Antibody Fv variants against the phage tail tube protein GTA-gp10

A helical glutamine, reached by two light-chain loops of the starting antibody, marked the site on the phage tail tube protein GTA-gp10 of Kordiimonas sediminis. All structures and binding outcomes described here were computed, and none was measured.

Target sequence: MAIPLLGEKTLPWSDGALTLRLSIGTMMELEDHMNMGLMTALQTRFADMTIRDLVMLLLAMTGRDFRDPQLIRNVAAELPRNDIAQTMLAVAECLQANLAPQLTPLTQGDDSAAQP

Starting Fv: VH: QVQLTESGPGLVAPSQSLSITCTVSGFSLTSYAVHWVRQPPGKGLEWLVVINRSGNAAYNSALKSRLSISKDNSKSQVFLKMNSLQTDDTAMYYCARLISDSYWGQGTTLTVSS VL: DIELTQSPATLSVTPGDSVSLSCRASQSVFMFLHWYQQKSHESPRLLIKYAAFLESGIPSRFSGSGSGTDFTLSINSVETEDFGMYFCQQQSSLPLTFGGGTKLEIK

Predicted starting complex, target first:
């Protein structure tokens, strides 16, 4: 039985599960793509999160290329066959665990992302 | 099951200090942060402080000069201290596990009165 | 600090009525808004997490909606056990803040 790393979220998906995480490298790629910081995106772009934003985040959090048109189409086709509300919740929890260090005091090896 | 229990002095004179203990069970203080929140009689909730799993704290800036928090992981206890009490510090004091979860203690009443 | 403004301050209703409670944030909190019920002499009880997700064990007559700055708690067909205070709380940034509350009372 695998124990997920701190800041990871398991999402039921089709016949199995996805492991959602948000590495620093992935954060940088998302920020480059959006031309804004992720904390700013939480306050602006994601205040009215689109299905396109959800697909982008889901791909990024599963370590896949969120710019790849075929991967985008595949996830978009799978999304209606899954619980979209539960998917939104898992993405929100993953964002909070990895992007809201102000909710816990900062330390070396922040508890939300880097440490068990 | 997750439980938090506050214990404190009940009645304290003005200018004295408050010391309240939160005893937790059903989870480890090395895995979860604990928050303190207070509620004056008939009024809303005011967040005071958090201590994270690593022992670092963040304080409500309006009260920071009077507050301190610490914990003992092996005893499953979190300690809140507040100095220079005044009558408007009269409130119910809660410890809670928040962020993704919501577990609250039953609260302990502090009355600051001559 | 993120201010949460709840309205109305008081709702007087008859059991069986349906009601909506409003919470507005001074800046976006994304989905990091929660709703609590607090009855007299009790601790707050979580009803809705992340704006819209019903906490386990909470009756389905409760629902939440909204994102960003404007949030609503709805109670479909109020029951006598629902009277009490309702608070919203944001968990987007420290300090954590709570709305001033809406009192739901019997007409």
């Amino acid at each position: 039985m695998a124990i997920p790393l701190l800041g990871e979220k398991t999402l039921p998906w089709s016949d199995g599960a996805l492991t959602l995480r948000l590495s620093i490298g992935t954060m940088m790629e998302l920020e480059d793509h959006m031309n804004m910081g992720l904390m700013t995106a939480l306050q602006t772009r994601f205040a009215d999160m689109t299905i396109r934003d959800l697909v982008m985040l889901l791909l990024a959090m599963t370590g896949r290329d969120f710019r790849d048109p075929q991967l985008i189409r595949n996830v978009a086709a799978e999304l209606p066959r899954n619980d979209i509300a539960q998917t939104m919740l898992a993405v929100a929890e993953c964002l909070q665990a990895n992007l809201a260090p102000q909710l816990t005091p900062l330390t070396q090896g922040d508890d939300s992302a880097a440490q068990p | 099951q997750v439980q938090l229990t506050e214990s404190g002095p009940g009645l304290v004179a003005p200018s004295q200090s408050l010391s309240i203990t939160c005893t937790v069970s059903g989870f480890s203080l090395t895995s979860y942060a604990v928050h303190w929140v207070r509620q004056p009689p008939g009024k809303g909730l005011e967040w005071l402080v958090v201590i994270n799993r690593s022992g670092n704290a963040a304080y409500n800036s309006a009260l920071k000069s009077r507050l301190s928090i610490s914990k003992d992981n092996s005893k499953s206890q979190v300690f809140l201290k507040m100095n220079s009490l005044q009558t408007d510090d009269t409130a119910m004091y809660y410890c809670a596990r928040l962020i993704s979860d919501s577990y609250w203690g039953q609260g302990t009443t502090l009355t600051v009165s001559s | 600090d993120i201010e949460l403004t709840q309205s109305p301050a008081t709702l007087s209703v008859t059991p069986g009525d349906s009601v909506s409670l409003s919470c507005r944030a001074s800046q976006s909190v994304f989905m990091f808004l929660h709703w609590y019920q607090q009855k007299s002499h009790e601790s707050p009880r979580l009803l809705i997490k992340y704006a819209a997700f019903l906490e386990s064990g909470i009756p389905s007559r409760f629902s939440g909606s909204g994102s960003g700055t404007d949030f609503t708690l709805s109670i479909n067909s109020v029951e006598t056990e629902d009277f009490g205070m309702y608070f919203c709380q944001q968990q987007s940034s420290l300090p954590l803040t709570f709305g001033g509350g809406t009192k739901l009372e019997i007409k």

Residues of the Fv are labelled HC (heavy chain) or LC (light chain) and numbered sequentially along each chain; all others belong to the target. The glutamine, Q96, initially formed hydrogen bonds with LC Y50 and the backbone of LC Q91. Beside it, LC F30 and F32 covered a largely hydrophobic surface around target L42 and A92, while the HC lay along target L103 to T107.

1. The first variant combined LC F32→L, Y50→Q and Q91→N. All three original residues met target Q96, with F32 also touching L42 and A92, and Y50 touching L89 and E93. Interaction with the target was predicted to be strongly disfavoured. No reliable pose emerged, possibly because removing two aromatic rings left the helical face poorly covered.

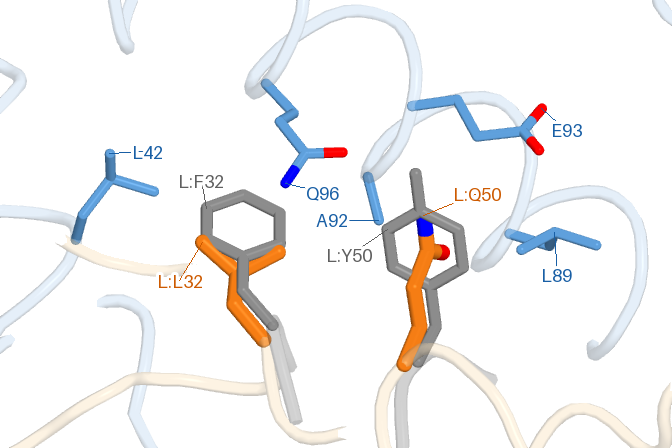
LC F32→L and Y50→Q overlaid on the earlier pose near target L42, L89 and Q96, with old side chains grey, new ones orange and target residues blue. The close-ups each come from a single predicted structure, whose polar contacts are dashed; the text goes by what most predictions agree on, which may be fewer bonds.

2. HC N56→Q accompanied LC S93→H and L94→H. HC N56 had rested against target T107, while LC L94 contacted Q102 and L103, which LC S93 only grazed. In predicted binding, this variant fell far short of the starting design. Its placement was uncertain, although a polar histidine may be a poor substitute for leucine beside target L103.

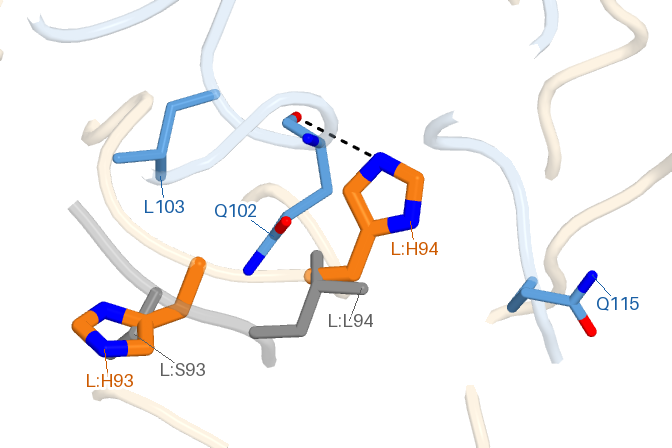
LC L94→H and S93→H near target Q102 and L103.

3. HC V50→S and LC F32→Q replaced a valine touching target P105 and the ring touching L42, A92 and Q96. Modelled binding was much worse. The complex could not be placed with confidence; both mutations made hydrophobic contact residues polar, and either could have been responsible.

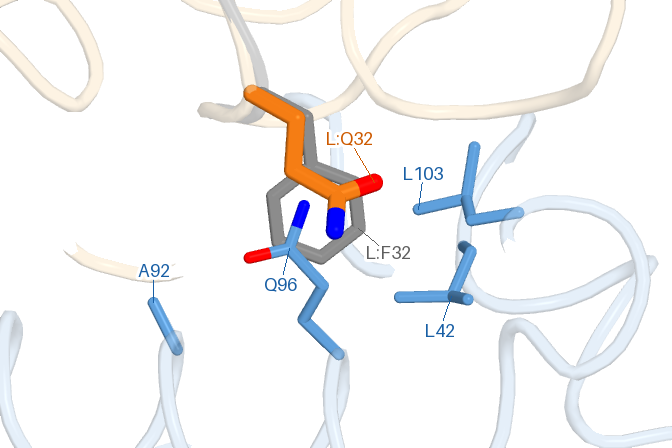
LC F32→Q overlaid on the earlier pose beside target L42, A92 and Q96.

4. HC N52→W and A57→T were joined by LC S93→L. HC N52 had hydrogen-bonded to the backbone of target P105, whereas HC A57 had no lasting contact and LC S93 only marginal ones. The expected effect on affinity was severely detrimental. No dependable pose was obtained, so crowding by the bulky tryptophan remained only a possibility.

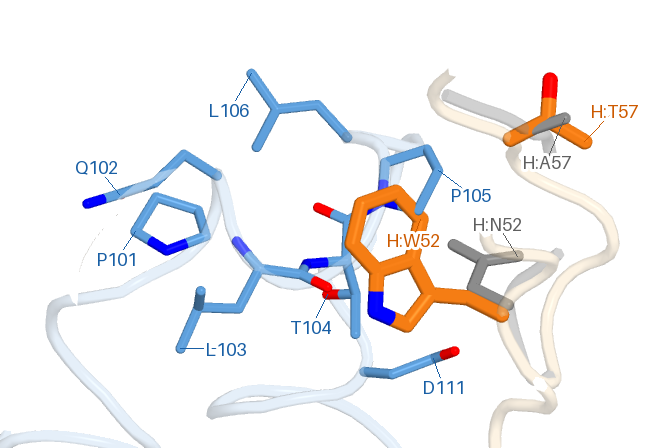
HC N52→W and A57→T overlaid on the earlier pose near target P101 to L106.

5. LC Q91→D and S92→M altered adjacent CDR-L3 residues, the first bonded to target Q96 through its backbone, the second just brushing A100, Q102 and L103. Relative to the starting design, the pair was predicted to favour complex formation greatly, and it became the best design so far. LC D91 kept the backbone bond and added a side-chain bond to Q96, while LC M92 lay against L42 and Q43. LC Q27 and the LC S28 backbone gained hydrogen bonds to Q43, and LC M31 reached M88. A carboxylate suits a glutamine amide and methionine can adapt to a hydrophobic surface, so both plausibly contributed.

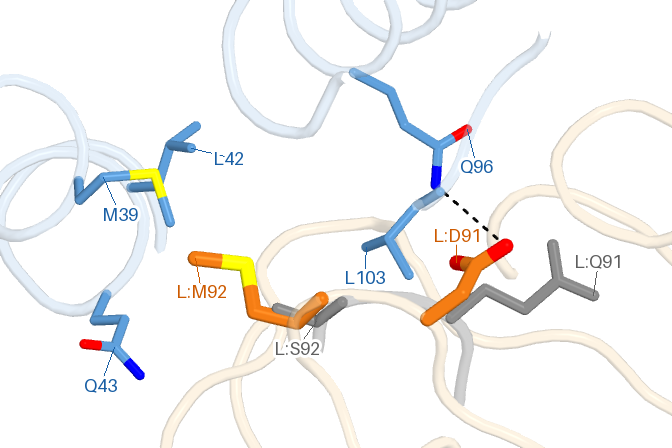
LC S92→M and Q91→D with target L42, Q43 and Q96.

6. On this new background, HC Y59→Q was combined with LC F32→Y and S93→D. Only LC F32 had made substantial contact, with target A92 and Q96. Interaction was computed to be heavily disfavoured. The pose was unresolved; the tyrosine hydroxyl may have fitted badly against the helix, but the other mutations could not be excluded.

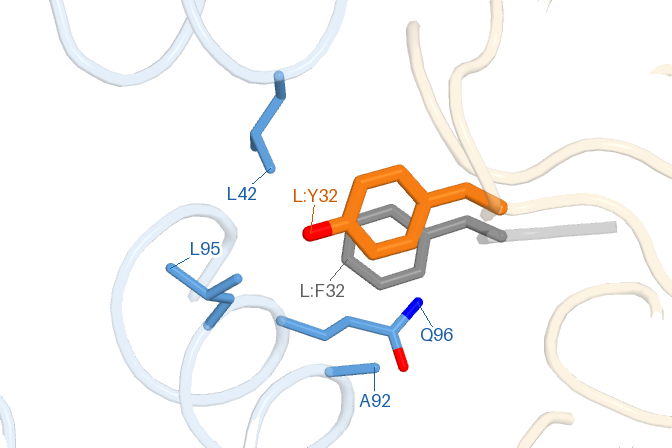
LC F32→Y overlaid on the earlier pose near target A92, L95 and Q96.

7. LC S28→N, F30→V and F32→Y all fell in CDR-L1. LC S28 had bonded to target Q43, F30 had spanned L42, F46, M49, A92 and L95, and F32 had met A92 and Q96. Predicted binding lagged far behind the best design so far. No credible pose was found, and valine was probably too small to cover the hydrophobic patch, although tyrosine at LC 32 had also featured in the preceding loss.

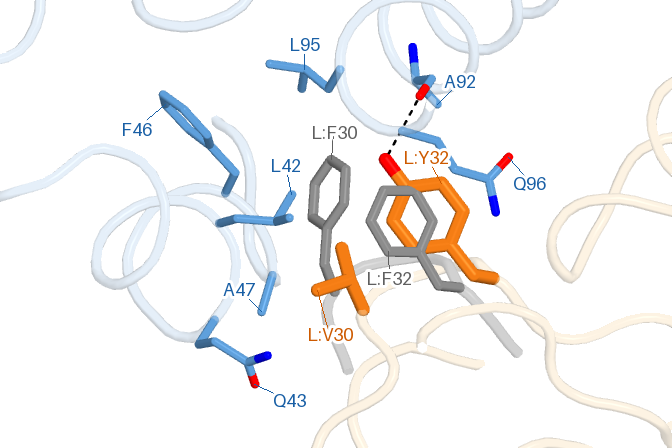
LC F30→V and F32→Y near target L42, F46, A92 and L95.

8. HC N52→D and R53→A were made with LC M92→S. The HC residues had by then bonded to the backbone of target D111 and T107, respectively, and LC M92 had touched L42 and Q43. Binding was predicted to be far worse. In a shifted pose, HC D52 skimmed P105 and L106, HC A53 met L5, and LC S92 only grazed A100 and L103. The Q43 bonds from LC Q27 and the LC S28 backbone disappeared, suggesting that methionine had supported them.

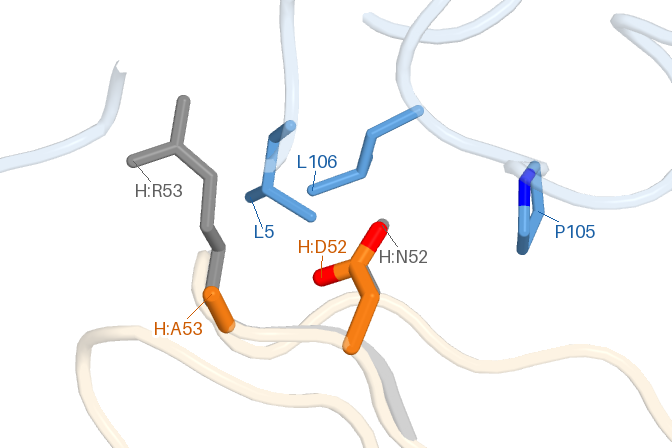
HC R53→A and N52→D near target L5, P105 and L106, with the old binder overlaid on the new pose.

9. LC S28→R and L94→P changed a hydrogen-bonding partner of target Q43 and a leucine touching Q102 and L103. The computed effect on affinity was detrimental. LC R28 preserved the Q43 contacts, but the pose moved, LC P94 scarcely reached L103, and HC I99 lost that residue. Reduced hydrophobic cover from the proline seemed the likelier cause.

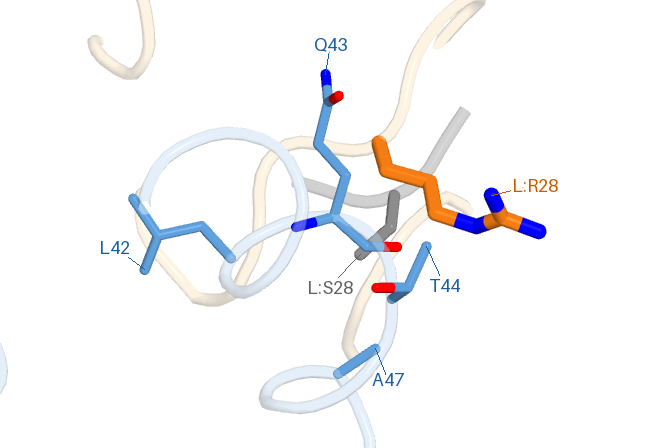
LC S28→R beside target Q43, T44 and A47.

10. HC I99→L, at a position contacting target Q96, L103 and T104, was paired with LC M92→S, at the position facing L42 and Q43. Against the best design so far, the pair was predicted to disfavour complex formation strongly. HC L99 retained the same partners, whereas LC S92 made no persistent contact and the Q43 bonds from LC Q27 and the LC S28 backbone again vanished. This pointed towards the missing methionine.

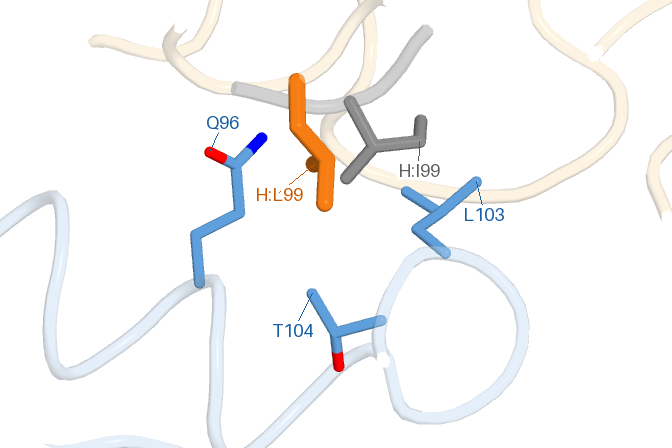
HC I99→L with target Q96, L103 and T104.

11. LC Y50→F and D91→L replaced side chains that each hydrogen-bonded to target Q96. Interaction was expected to be disfavoured. LC F50 still touched L89, E93 and Q96, and LC L91 kept the backbone bond, but the side-chain bonds were gone. The pose shifted, bringing LC F32 onto L42 and breaking the LC S28 backbone bond to Q43. Nonpolar contact apparently could not replace polar partners for the Q96 amide.

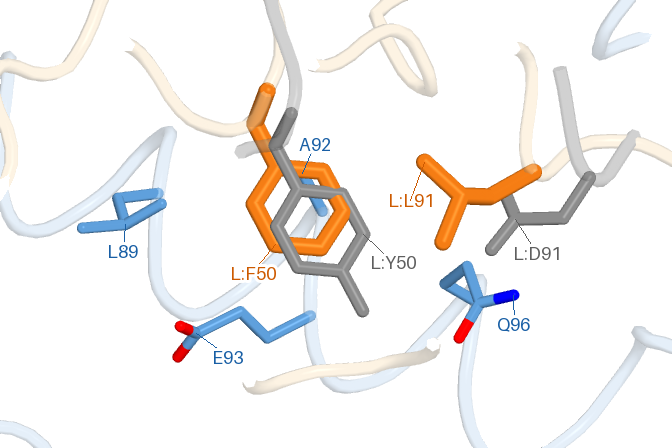
LC Y50→F and D91→L near target L89, E93 and Q96.

12. HC R53→M and Y59→G were combined with LC S93→R. HC R53 had bonded to the target T107 backbone, HC Y59 had lacked stable contact, and LC S93 had brushed L103. This variant outperformed the best design so far in predicted binding and replaced it. LC R93 hydrogen-bonded to Q43, while HC M53 and G59 only grazed L6 and A113, respectively. As the pose shifted, HC S100 gained a backbone bond to Q96, although HC I99 left L103 and LC S67 lost its bond to A47. The added bonds to the glutamines may have outweighed these losses, with arginine long enough to reach Q43.

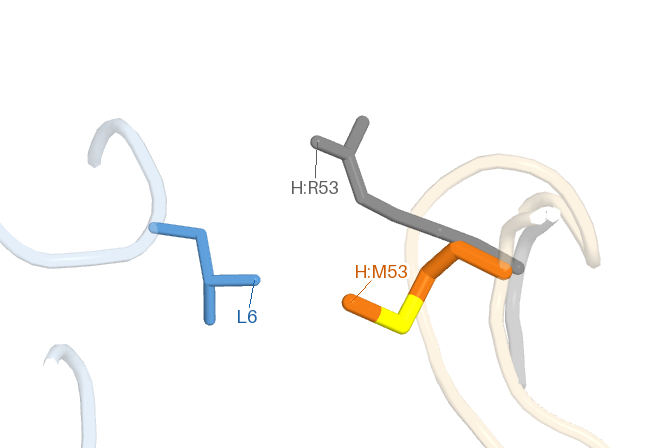
HC R53→M near target L6, with the old binder overlaid on the new pose.

13. LC D91→Q, M92→S and R93→S restored the starting CDR-L3, replacing residues that had engaged target Q96, L42 and Q43. Computed binding was much worse. LC Q91 bonded to Q96 only through its backbone, and the serines made little or no contact. The displaced pose also lost the HC S100 bonds to Q96 and the LC S28 backbone bond to Q43, implying that this loop helped to position its neighbours.

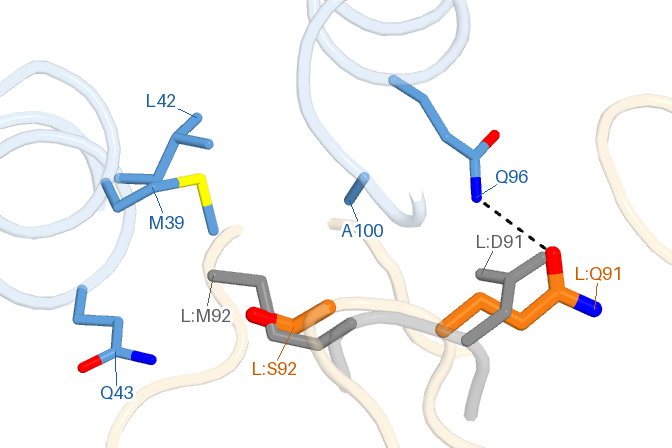
LC M92→S and D91→Q with target L42, Q43, Q96 and A100.

14. HC N52→V accompanied LC H34→Y and R93→N. HC N52 no longer had a regular partner, LC H34 lightly touched target Q96, and LC R93 bonded to Q43. The predicted effect on affinity was highly detrimental. HC V52 reached Q102 and LC Y34 bonded to Q96, but the shorter LC N93 merely brushed Q43. The pose moved, losing the HC S100 side-chain bond to Q96 and the LC S28 backbone bond to Q43, so the new contacts may have displaced more useful ones.

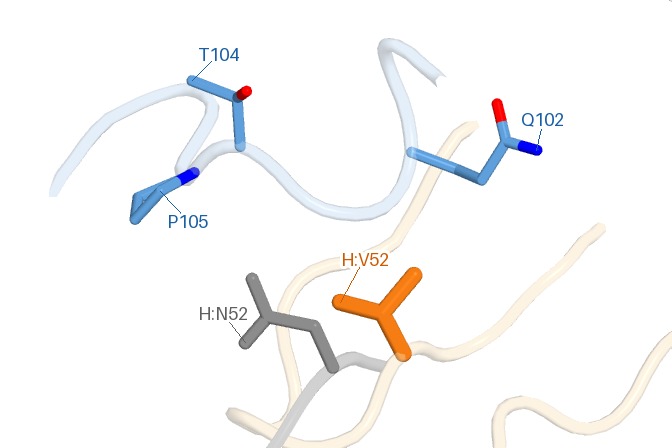
HC N52→V near target Q102, T104 and P105.

15. HC S100→G and LC L33→F changed a serine bonded to target Q96 through both backbone and side chain, and a leucine with no sustained target contact. Relative to the best design so far, the pair was predicted to favour complex formation, and it was retained. HC G100 kept only the backbone bond, and LC F33 stayed clear of the target. The contacts did not explain the gain.

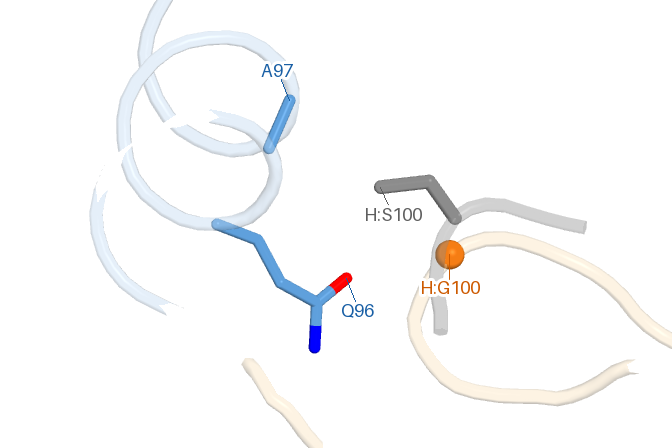
HC S100→G beside target Q96 and A97.

Variant 15 was the best design overall, with a confidently modelled interface and far better predicted binding than the start. It carried HC R53→M, Y59→G and S100→G, together with LC L33→F, Q91→D, S92→M and S93→R.

Final Fv: VH: QVQLTESGPGLVAPSQSLSITCTVSGFSLTSYAVHWVRQPPGKGLEWLVVINMSGNAAGNSALKSRLSISKDNSKSQVFLKMNSLQTDDTAMYYCARLIGDSYWGQGTTLTVSS VL: DIELTQSPATLSVTPGDSVSLSCRASQSVFMFFHWYQQKSHESPRLLIKYAAFLESGIPSRFSGSGSGTDFTLSINSVETEDFGMYFCQQDMRLPLTFGGGTKLEIK

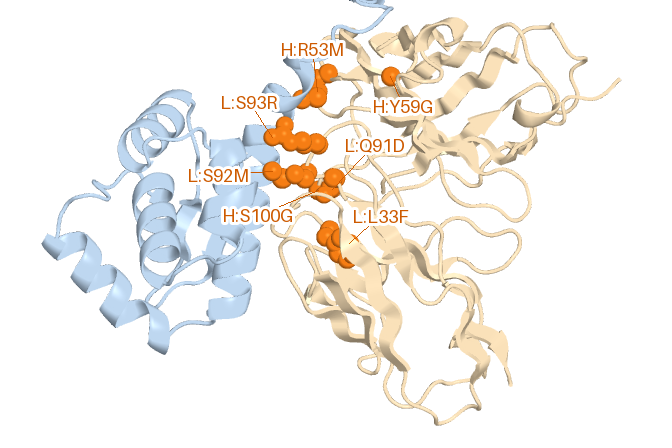
The final complex, with the target pale blue, the binder pale orange and side chains differing from the start as orange spheres.

Taken together, the predictions favoured a mainly LC interface, with polar partners for two target glutamines and hydrophobic cover around them. Target Q96 was best served by tyrosine at LC 50, aspartate at LC 91 and the backbone of HC 100, and target Q43 by LC Q27, LC S28 and a long hydrogen-bond donor, arginine, at LC 93. The hydrophobic surface around target L42, F46 and A92 suited phenylalanine at LC 30 and 32 and methionine at LC 92. Since no mutation was tested alone, these assignments remained inferences. The predictions argued against replacing either phenylalanine, shortening LC 92 or 93, substituting LC L94 with histidine or proline, and removing the polar side chains around target Q96 at LC 50 and 91.